Substitutions in a minibinder directed against Q56419

The target is the protein with UniProt accession Q56419.

Target sequence: MEGRTLEEVQEEVFKRHGVLVPKKELEDLAKALEEAGLLLTEKVEARLKEEEEKLKRERPMRLAGLSYPEGEREARAFLEAFRASYPGEGEEARVLLMPHLEPSRVPEVYGAALAALEKTPPPERIYLVGVAHRPLKEKAAALPVPFQTPFGPALPDLPALQALDALLPFELFNTPLAFREEHSLELPLFFLKGRFPEARVLPLLVARRSPELGEALKVVLRDFPGLLVLAVDLSHVGPRFGDTPLTRTLAEEARRRDLGFLERLAEGEPEAALAFLGANPTRIDGVEVVASLLPLLRERKGKVLAHRLDLEAPTLSAVGAGTLVL

Starting binder sequence: GDLIERLEELAEEVIRYLKEHGEEELAREIEEQIKDIIEALKSGDTESAIEILTELAETIARVLHRLGAPEELVQWVAILIYDVARALGMSPEQIYEIAKRFARAIER

Predicted starting complex, target first:
Amino acid sequence: MEGRTLEEVQEEVFKRHGVLVPKKELEDLAKALEEAGLLLTEKVEARLKEEEEKLKRERPMRLAGLSYPEGEREARAFLEAFRASYPGEGEEARVLLMPHLEPSRVPEVYGAALAALEKTPPPERIYLVGVAHRPLKEKAAALPVPFQTPFGPALPDLPALQALDALLPFELFNTPLAFREEHSLELPLFFLKGRFPEARVLPLLVARRSPELGEALKVVLRDFPGLLVLAVDLSHVGPRFGDTPLTRTLAEEARRRDLGFLERLAEGEPEAALAFLGANPTRIDGVEVVASLLPLLRERKGKVLAHRLDLEAPTLSAVGAGTLVL
Amino acid sequence: GDLIERLEELAEEVIRYLKEHGEEELAREIEEQIKDIIEALKSGDTESAIEILTELAETIARVLHRLGAPEELVQWVAILIYDVARALGMSPEQIYEIAKRFARAIER
Repeated sequence: MEGRTLEEVQEEVFKRHGVLVPKKELEDLAKALEEAGLLLTEKVEARLKEEEEKLKRERPMRLAGLSYPEGEREARAFLEAFRASYPGEGEEARVLLMPHLEPSRVPEVYGAALAALEKTPPPERIYLVGVAHRPLKEKAAALPVPFQTPFGPALPDLPALQALDALLPFELFNTPLAFREEHSLELPLFFLKGRFPEARVLPLLVARRSPELGEALKVVLRDFPGLLVLAVDLSHVGPRFGDTPLTRTLAEEARRRDLGFLERLAEGEPEAALAFLGANPTRIDGVEVVASLLPLLRERKGKVLAHRLDLEAPTLSAVGAGTLVL
Repeated sequence: GDLIERLEELAEEVIRYLKEHGEEELAREIEEQIKDIIEALKSGDTESAIEILTELAETIARVLHRLGAPEELVQWVAILIYDVARALGMSPEQIYEIAKRFARAIER
């Protein structure tokens, strides 16, 4: 329905709200929508076109009051609380890997990202690369509009985005509706905009591996220097993701897999990091982003600042999150 | 929307802003350059049109920066210039160069 599986809808609801909607309720809704038939299809199409036109001008906050505070003062206090949840010091980042998982579930992992940003000179622009949770018409996409935040609009770097689009063999500005509810950009952006209020943003999504994107970004970053942020989660294990119930052994394996991946990235060996994951049947959000950006990750050494495997006891599932500076 | 229409939109937006801020002579110069692009296209001289657009993009960016133009206008102008460059059939390298020059001028 609407190009998404029921499991994808269930996962998105959980990621946004921390609530697991029973599969039967989703199935009943899908059947009711199908029975409502052709007339509602025309209304839905008209509404989607209206939403698409709005997204060509701005991307509004979708998670304010849900994942982070709506007001600027409360939002600043929220940032400081997250920084405090990580007692360590950061390191300067030219590349930052950070999660897009619900912030309250992994507060010290986001706190580690803030610690890295404290050591990082304010960039002129941020290349924010998230994971498309809705289909894209191409391997990757951008939305070249202001993204609203409690700290004011995050303005797009239009010249850098246009330079990037020019180098790609496909139209970069291709799927506005995929950005409408994309938390993999919105959640990290809250933290980034709060720390770098003057930085412009290149909001990018990867759906499938695009070596072309990595090669083009290498060129663009040379002329349009900035901070590269990979906004990705790690292991997804358990029944919520179509796997067997999580056990202590599977959790230990997922944790080891996540850390082995991050450590190989930290050694400047992204191909080795991907090969290390190659025998894993479990979904990892970061794979397509890392595989697309190899030219930007090779030989860049750094440090793993934090990791958590977020355990979901009610669903016998888990999601890994990490913070890596390069 | 064809190339001529996008060029006319670019002219309209920039010239209106310049006249509102007392830059009528510069507005006339930019209008003339846009007419030169259109004339070059009508004569099949795409190379001249590309050269004029490239210089015009940087000039417009410098002027908008000097006048403190609202970010919304700067972004709209960047879109129009990009659309024109693509419609002219400029190479990826040429379009990249326009974007780079525009960015440098708007920063300075």

All structures and outcomes described here are predictions from a structural model, plausible but untested by experiment.

(1) The first mutant combines W76K and A103M. Binder Trp76, in helix 4, has no lasting target contact, while Ala103, in helix 5, rests against target Pro159 and Phe224. Predicted affinity rises sharply, and this design becomes the incumbent. Lys76 stays clear of the target and Met103 keeps alanine's partners, while binder Ile79 and Lys100 now reach target Leu158 and Phe224, respectively. Closer packing may explain the gain, but neither substitution is isolated.

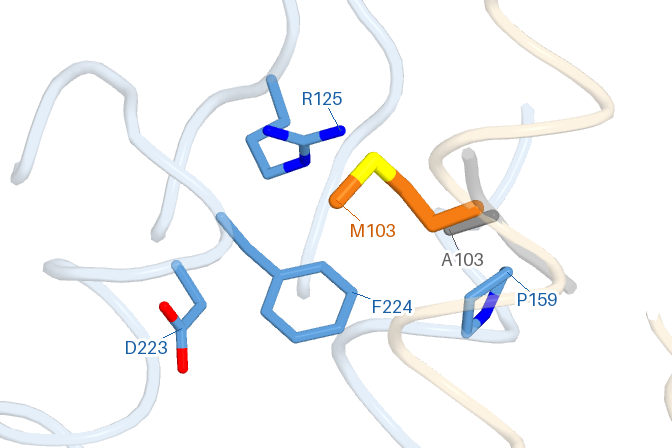
A103M, with the old side chain in gray, the new in orange, and target Arg125, Pro159, Asp223 and Phe224 in blue. Throughout, dashed lines are the polar contacts of just the one model drawn; the discussion ignores those that don't recur across predictions.

(2) Q75E changes a helix 4 glutamine lying against target Pro156 and Leu158. E107R changes a helix 5 glutamate paired with target Arg125 and Arg200, near the acidic Glu124 and Asp157. Predicted binding is greatly reduced, and the incumbent stands. The mutant cannot be placed reliably on the target; a charge beside nonpolar Leu158 is one possible cause.

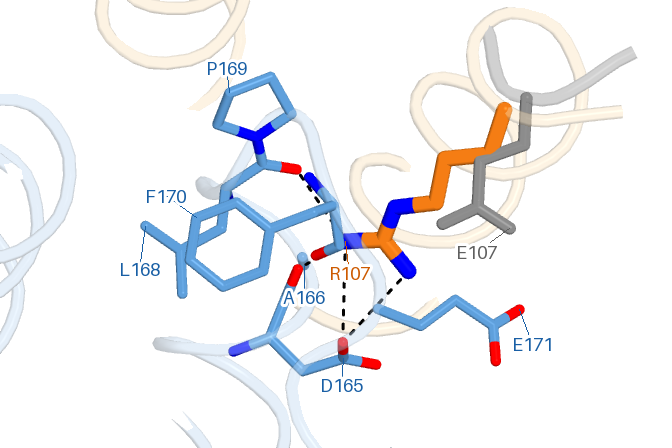
E107R, with the incumbent superimposed on the mutant, near target Asp165, Ala166, Phe170 and Glu171.

(3) E71R and Q75W alter helix 4, where Glu71 touches target Leu155 and Gln75 touches Pro156 and Leu158. The pair is predicted to impair binding severely and is discarded. No dependable binding arrangement emerges, so it is uncertain whether the reversed charge or the bulky indole is responsible.

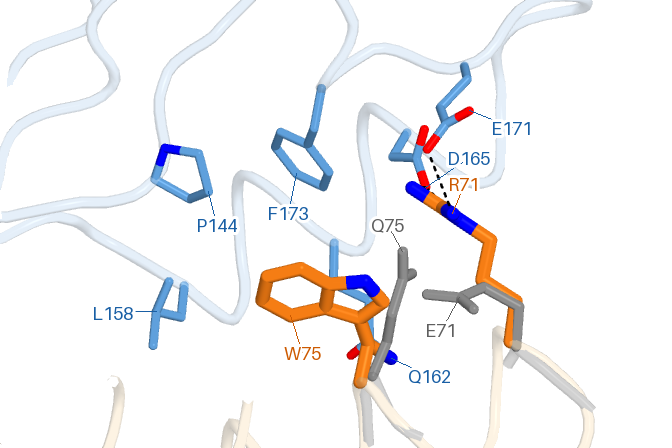
Q75W and E71R, with the incumbent superimposed on the mutant, near target Pro144, Leu158, Gln162 and Phe173.

(4) E97Y replaces a helix 5 glutamate with no stable target partner, and M103A shortens the side chain facing target Pro159 and Phe224. The mutant slightly underperforms in silico and is set aside. Ala103 retains both partners and Tyr97 finds none, but binder Tyr96 loses contact with target Phe224, a possible small cost.

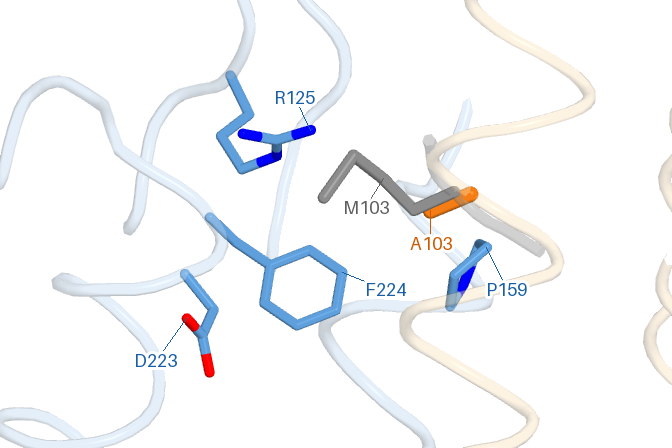
M103A beside target Arg125, Pro159, Asp223 and Phe224.

(5) M103A, again facing target Pro159 and Phe224, is now paired with E72D at a noncontacting helix 4 position. Predicted binding is slightly improved, and both substitutions are kept. Asp72 makes no steady contact, but binder Arg104 gains a salt bridge to target Asp223, perhaps offsetting the renewed separation of binder Tyr96 from Phe224. Methionine thus appears dispensable at position 103.

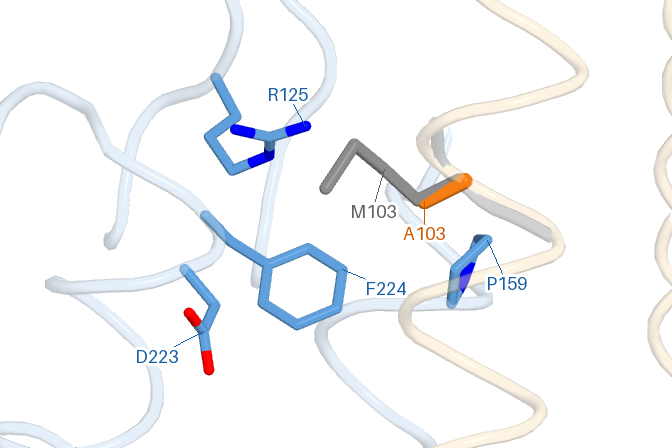
M103A with target Arg125, Pro159, Asp223 and Phe224.

(6) The next mutant carries Q75F, Y82F and E93R. Binder Gln75 touches target Pro156 and Leu158; Tyr82, also in helix 4, lies against target Gln162 and Asp165 and hydrogen-bonds to the latter; Glu93, in helix 5, has no partner. The modelled interaction gets slightly weaker, so the incumbent remains. Phe75 adds target Pro146, while Phe82 leaves Asp165 for Leu158 and Pro159, and binder Arg86 loses its salt bridge to target Glu171. Lost polar interactions may outweigh the added nonpolar contact.

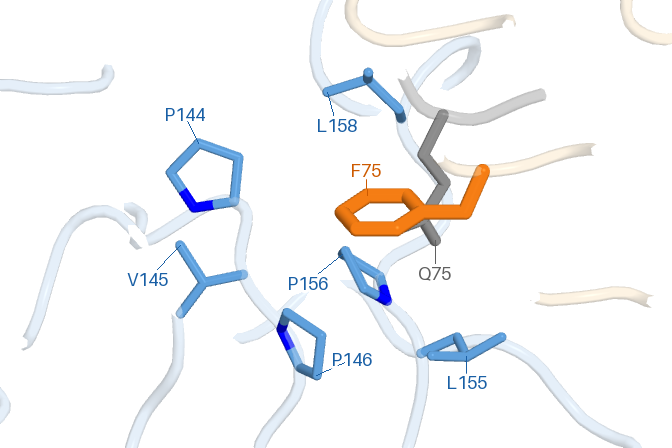
Q75F near target Pro146, Leu155, Pro156 and Leu158.

(7) I79W enlarges a helix 4 residue touching target Leu158, and E107W removes the glutamate paired with target Arg125 and Arg200 but close to Glu124. Predicted affinity rises slightly, giving a new incumbent. Trp79 spans target Pro144, Leu158 and Phe173, and Trp107 leans on Arg200. Fuller coverage of the nonpolar patch and relief of repulsion from Glu124 could each compensate for the lost salt bridges.

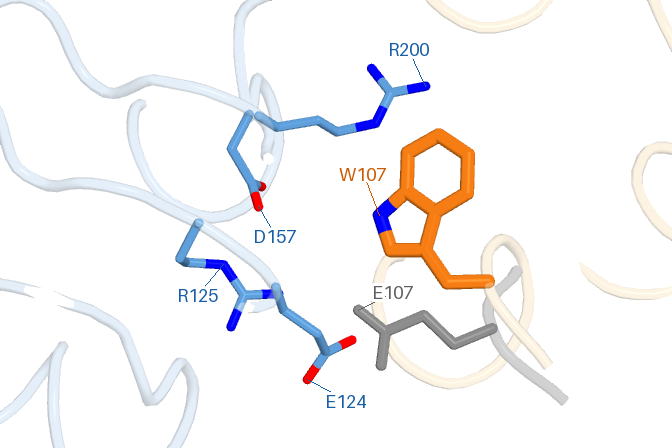
E107W among target Glu124, Arg125, Asp157 and Arg200.

(8) D72E, W79I and W107R change the binder's noncontacting Asp72, its Trp79 on the nonpolar patch, and its Trp107 against target Arg200. Together they are predicted to impair binding slightly, and none is retained. Ile79 reaches only target Leu158. Arg107 pairs with target Glu124 and Asp157 but sits against the positive Arg200. Reduced coverage or repulsion may be responsible, since either charge at position 107 meets a like charge.

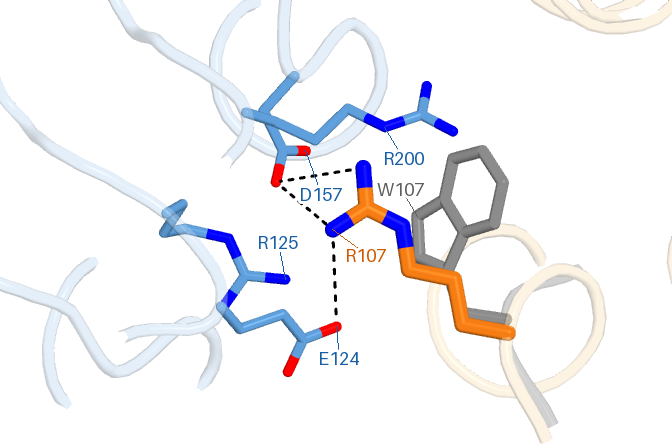
W107R among target Glu124, Arg125, Asp157 and Arg200.

(9) D72E now accompanies Y82M and W107E. Binder Asp72 has no partner, Tyr82 hydrogen-bonds to target Asp165 and the Gln162 backbone, and Trp107 touches target Arg200. Predicted affinity falls steeply, and the mutant is dropped. Met82 still touches Gln162 but makes neither hydrogen bond, binder Ala78 loses its contacts, and Glu107 recovers its salt bridges. Because earlier incumbents tolerate Glu72 and Glu107, loss of the tyrosine is the likeliest cause. The milder result with Phe82 suggests that the ring itself matters.

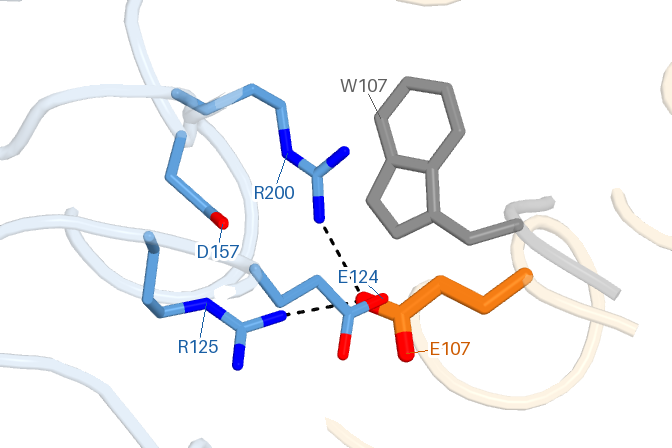
W107E among target Glu124, Arg125, Asp157 and Arg200.

(10) A78S and A103S add hydroxyls to two small binder residues. Ala78, in helix 4, touches target Leu158 and bonds through its backbone to Gln162, while Ala103 meets target Pro159 and Phe224. The mutant outperforms the incumbent in silico and replaces it. Both serines preserve the packing, Ser78 hydrogen-bonds to Gln162, and binder Ala99 regains target Pro159. A compact polar group plausibly suits the glutamine amide, although either serine could contribute.

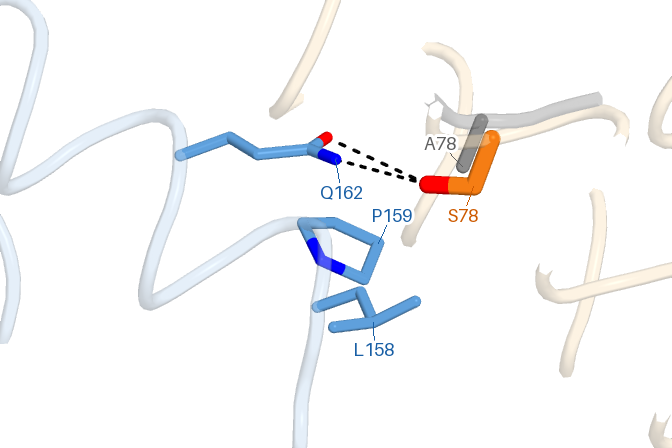
A78S beside target Leu158, Pro159 and Gln162.

(11) V74M alters a noncontacting helix 4 valine, and A99S a helix 5 alanine set against target Pro159 and Ala163. Predicted binding is essentially unchanged, and the incumbent stays. Met74 finds no partner, and Ser99 keeps both, probably because it is small enough for the same space. A new hydrogen bond from binder Tyr82 to the target Ala166 backbone brings no evident advantage.

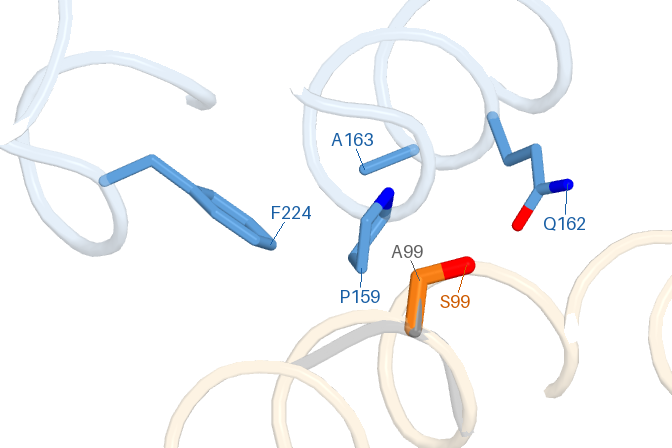
A99S beside target Pro159, Gln162, Ala163 and Phe224.

(12) K19E and Q75M are combined with A99S. Binder Lys19, in helix 1, makes no target contact; Gln75 touches target Leu158, and Ala99 touches Pro159 and Ala163. Predicted affinity holds about level, and nothing is carried forward. Met75 extends to target Pro146 and Pro156, and binder Lys100 pairs with target Asp223. As with Phe75, extra nonpolar contact here seems to offer little.

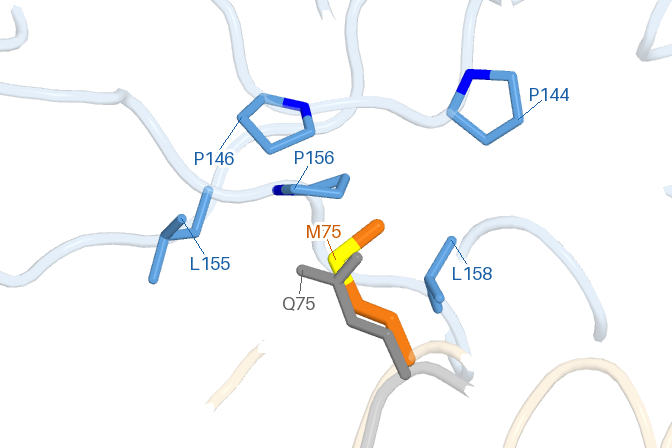
Q75M near target Pro144, Pro146, Leu155, Pro156 and Leu158.

(13) K19E and A99S recur with I98L, in helix 5. Of the replaced residues, only Ala99 touches the target, at Pro159 and Ala163. The mutant performs comparably in silico and is not adopted. Ser99 maintains those contacts while Glu19 and Leu98 make none, which probably explains the neutral result.

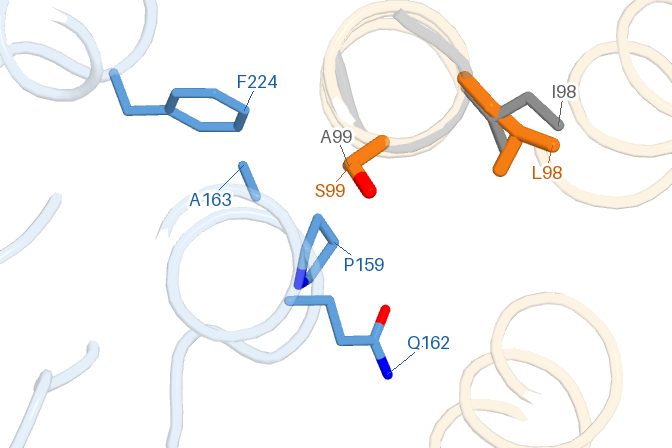
A99S and I98L with target Pro159, Gln162, Ala163 and Phe224.

(14) I81V trims a helix 4 residue without a persistent target contact. The modelled interaction is about as strong as before, and the incumbent is retained. Val81 likewise has no partner. Binder Ser78 gains a backbone hydrogen bond to target Gln162, apparently with little consequence.

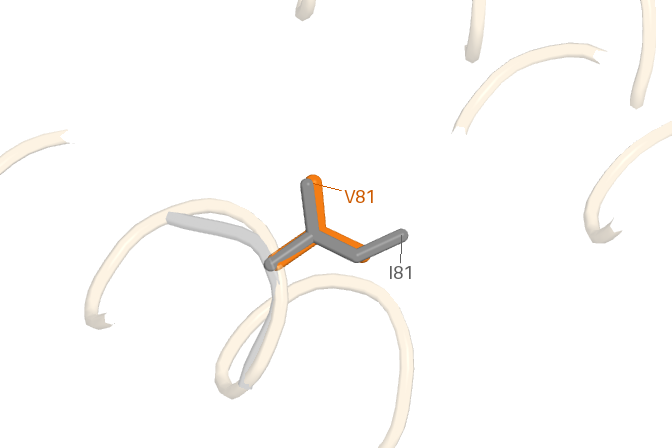
I81V, with no target residue near enough to be drawn.

The best design overall is mutant 10, which differs from the start by E72D, W76K, A78S, I79W, A103S and E107W. Its predicted binding is greatly improved, and its interface is modelled with confidence.

Final binder sequence: GDLIERLEELAEEVIRYLKEHGEEELAREIEEQIKDIIEALKSGDTESAIEILTELAETIARVLHRLGAPEDLVQKVSWLIYDVARALGMSPEQIYEIAKRFSRAIWR

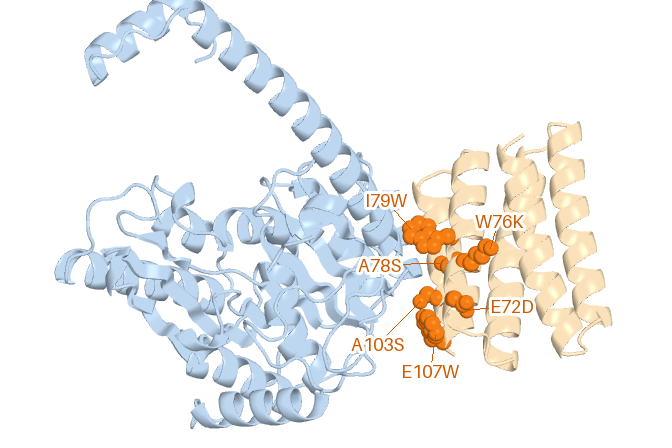
The final complex, with the target in pale blue, the binder in pale orange, and side chains that differ from the start as orange spheres.

The predictions favor an interface carried by binder helices 4 and 5. On helix 4, they favor a large aromatic at position 79 over target Pro144, Leu158 and Phe173, a serine at 78 beside Gln162, and a tyrosine at 82 bonding to Gln162 and Asp165. Binder Arg86 complements target Asp165 and Glu171. Lysine at 76 accompanies the largest predicted gain, although no direct contact explains its role.

On helix 5, Tyr96, which is never varied, lies among target Ala163, Leu167, Val219, Val220 and Phe224 and hydrogen-bonds to Asp223, also the partner of binder Arg104. Small side chains suffice at 99 and 103 against target Pro159, and an uncharged tryptophan appears to suit the mixed charges around 107.

The predictions argue against giving up the aromatic ring at 82, and against Q75E with E107R or Q75W with E71R. Because these lessons come from combined substitutions, the share of each position remains an inference.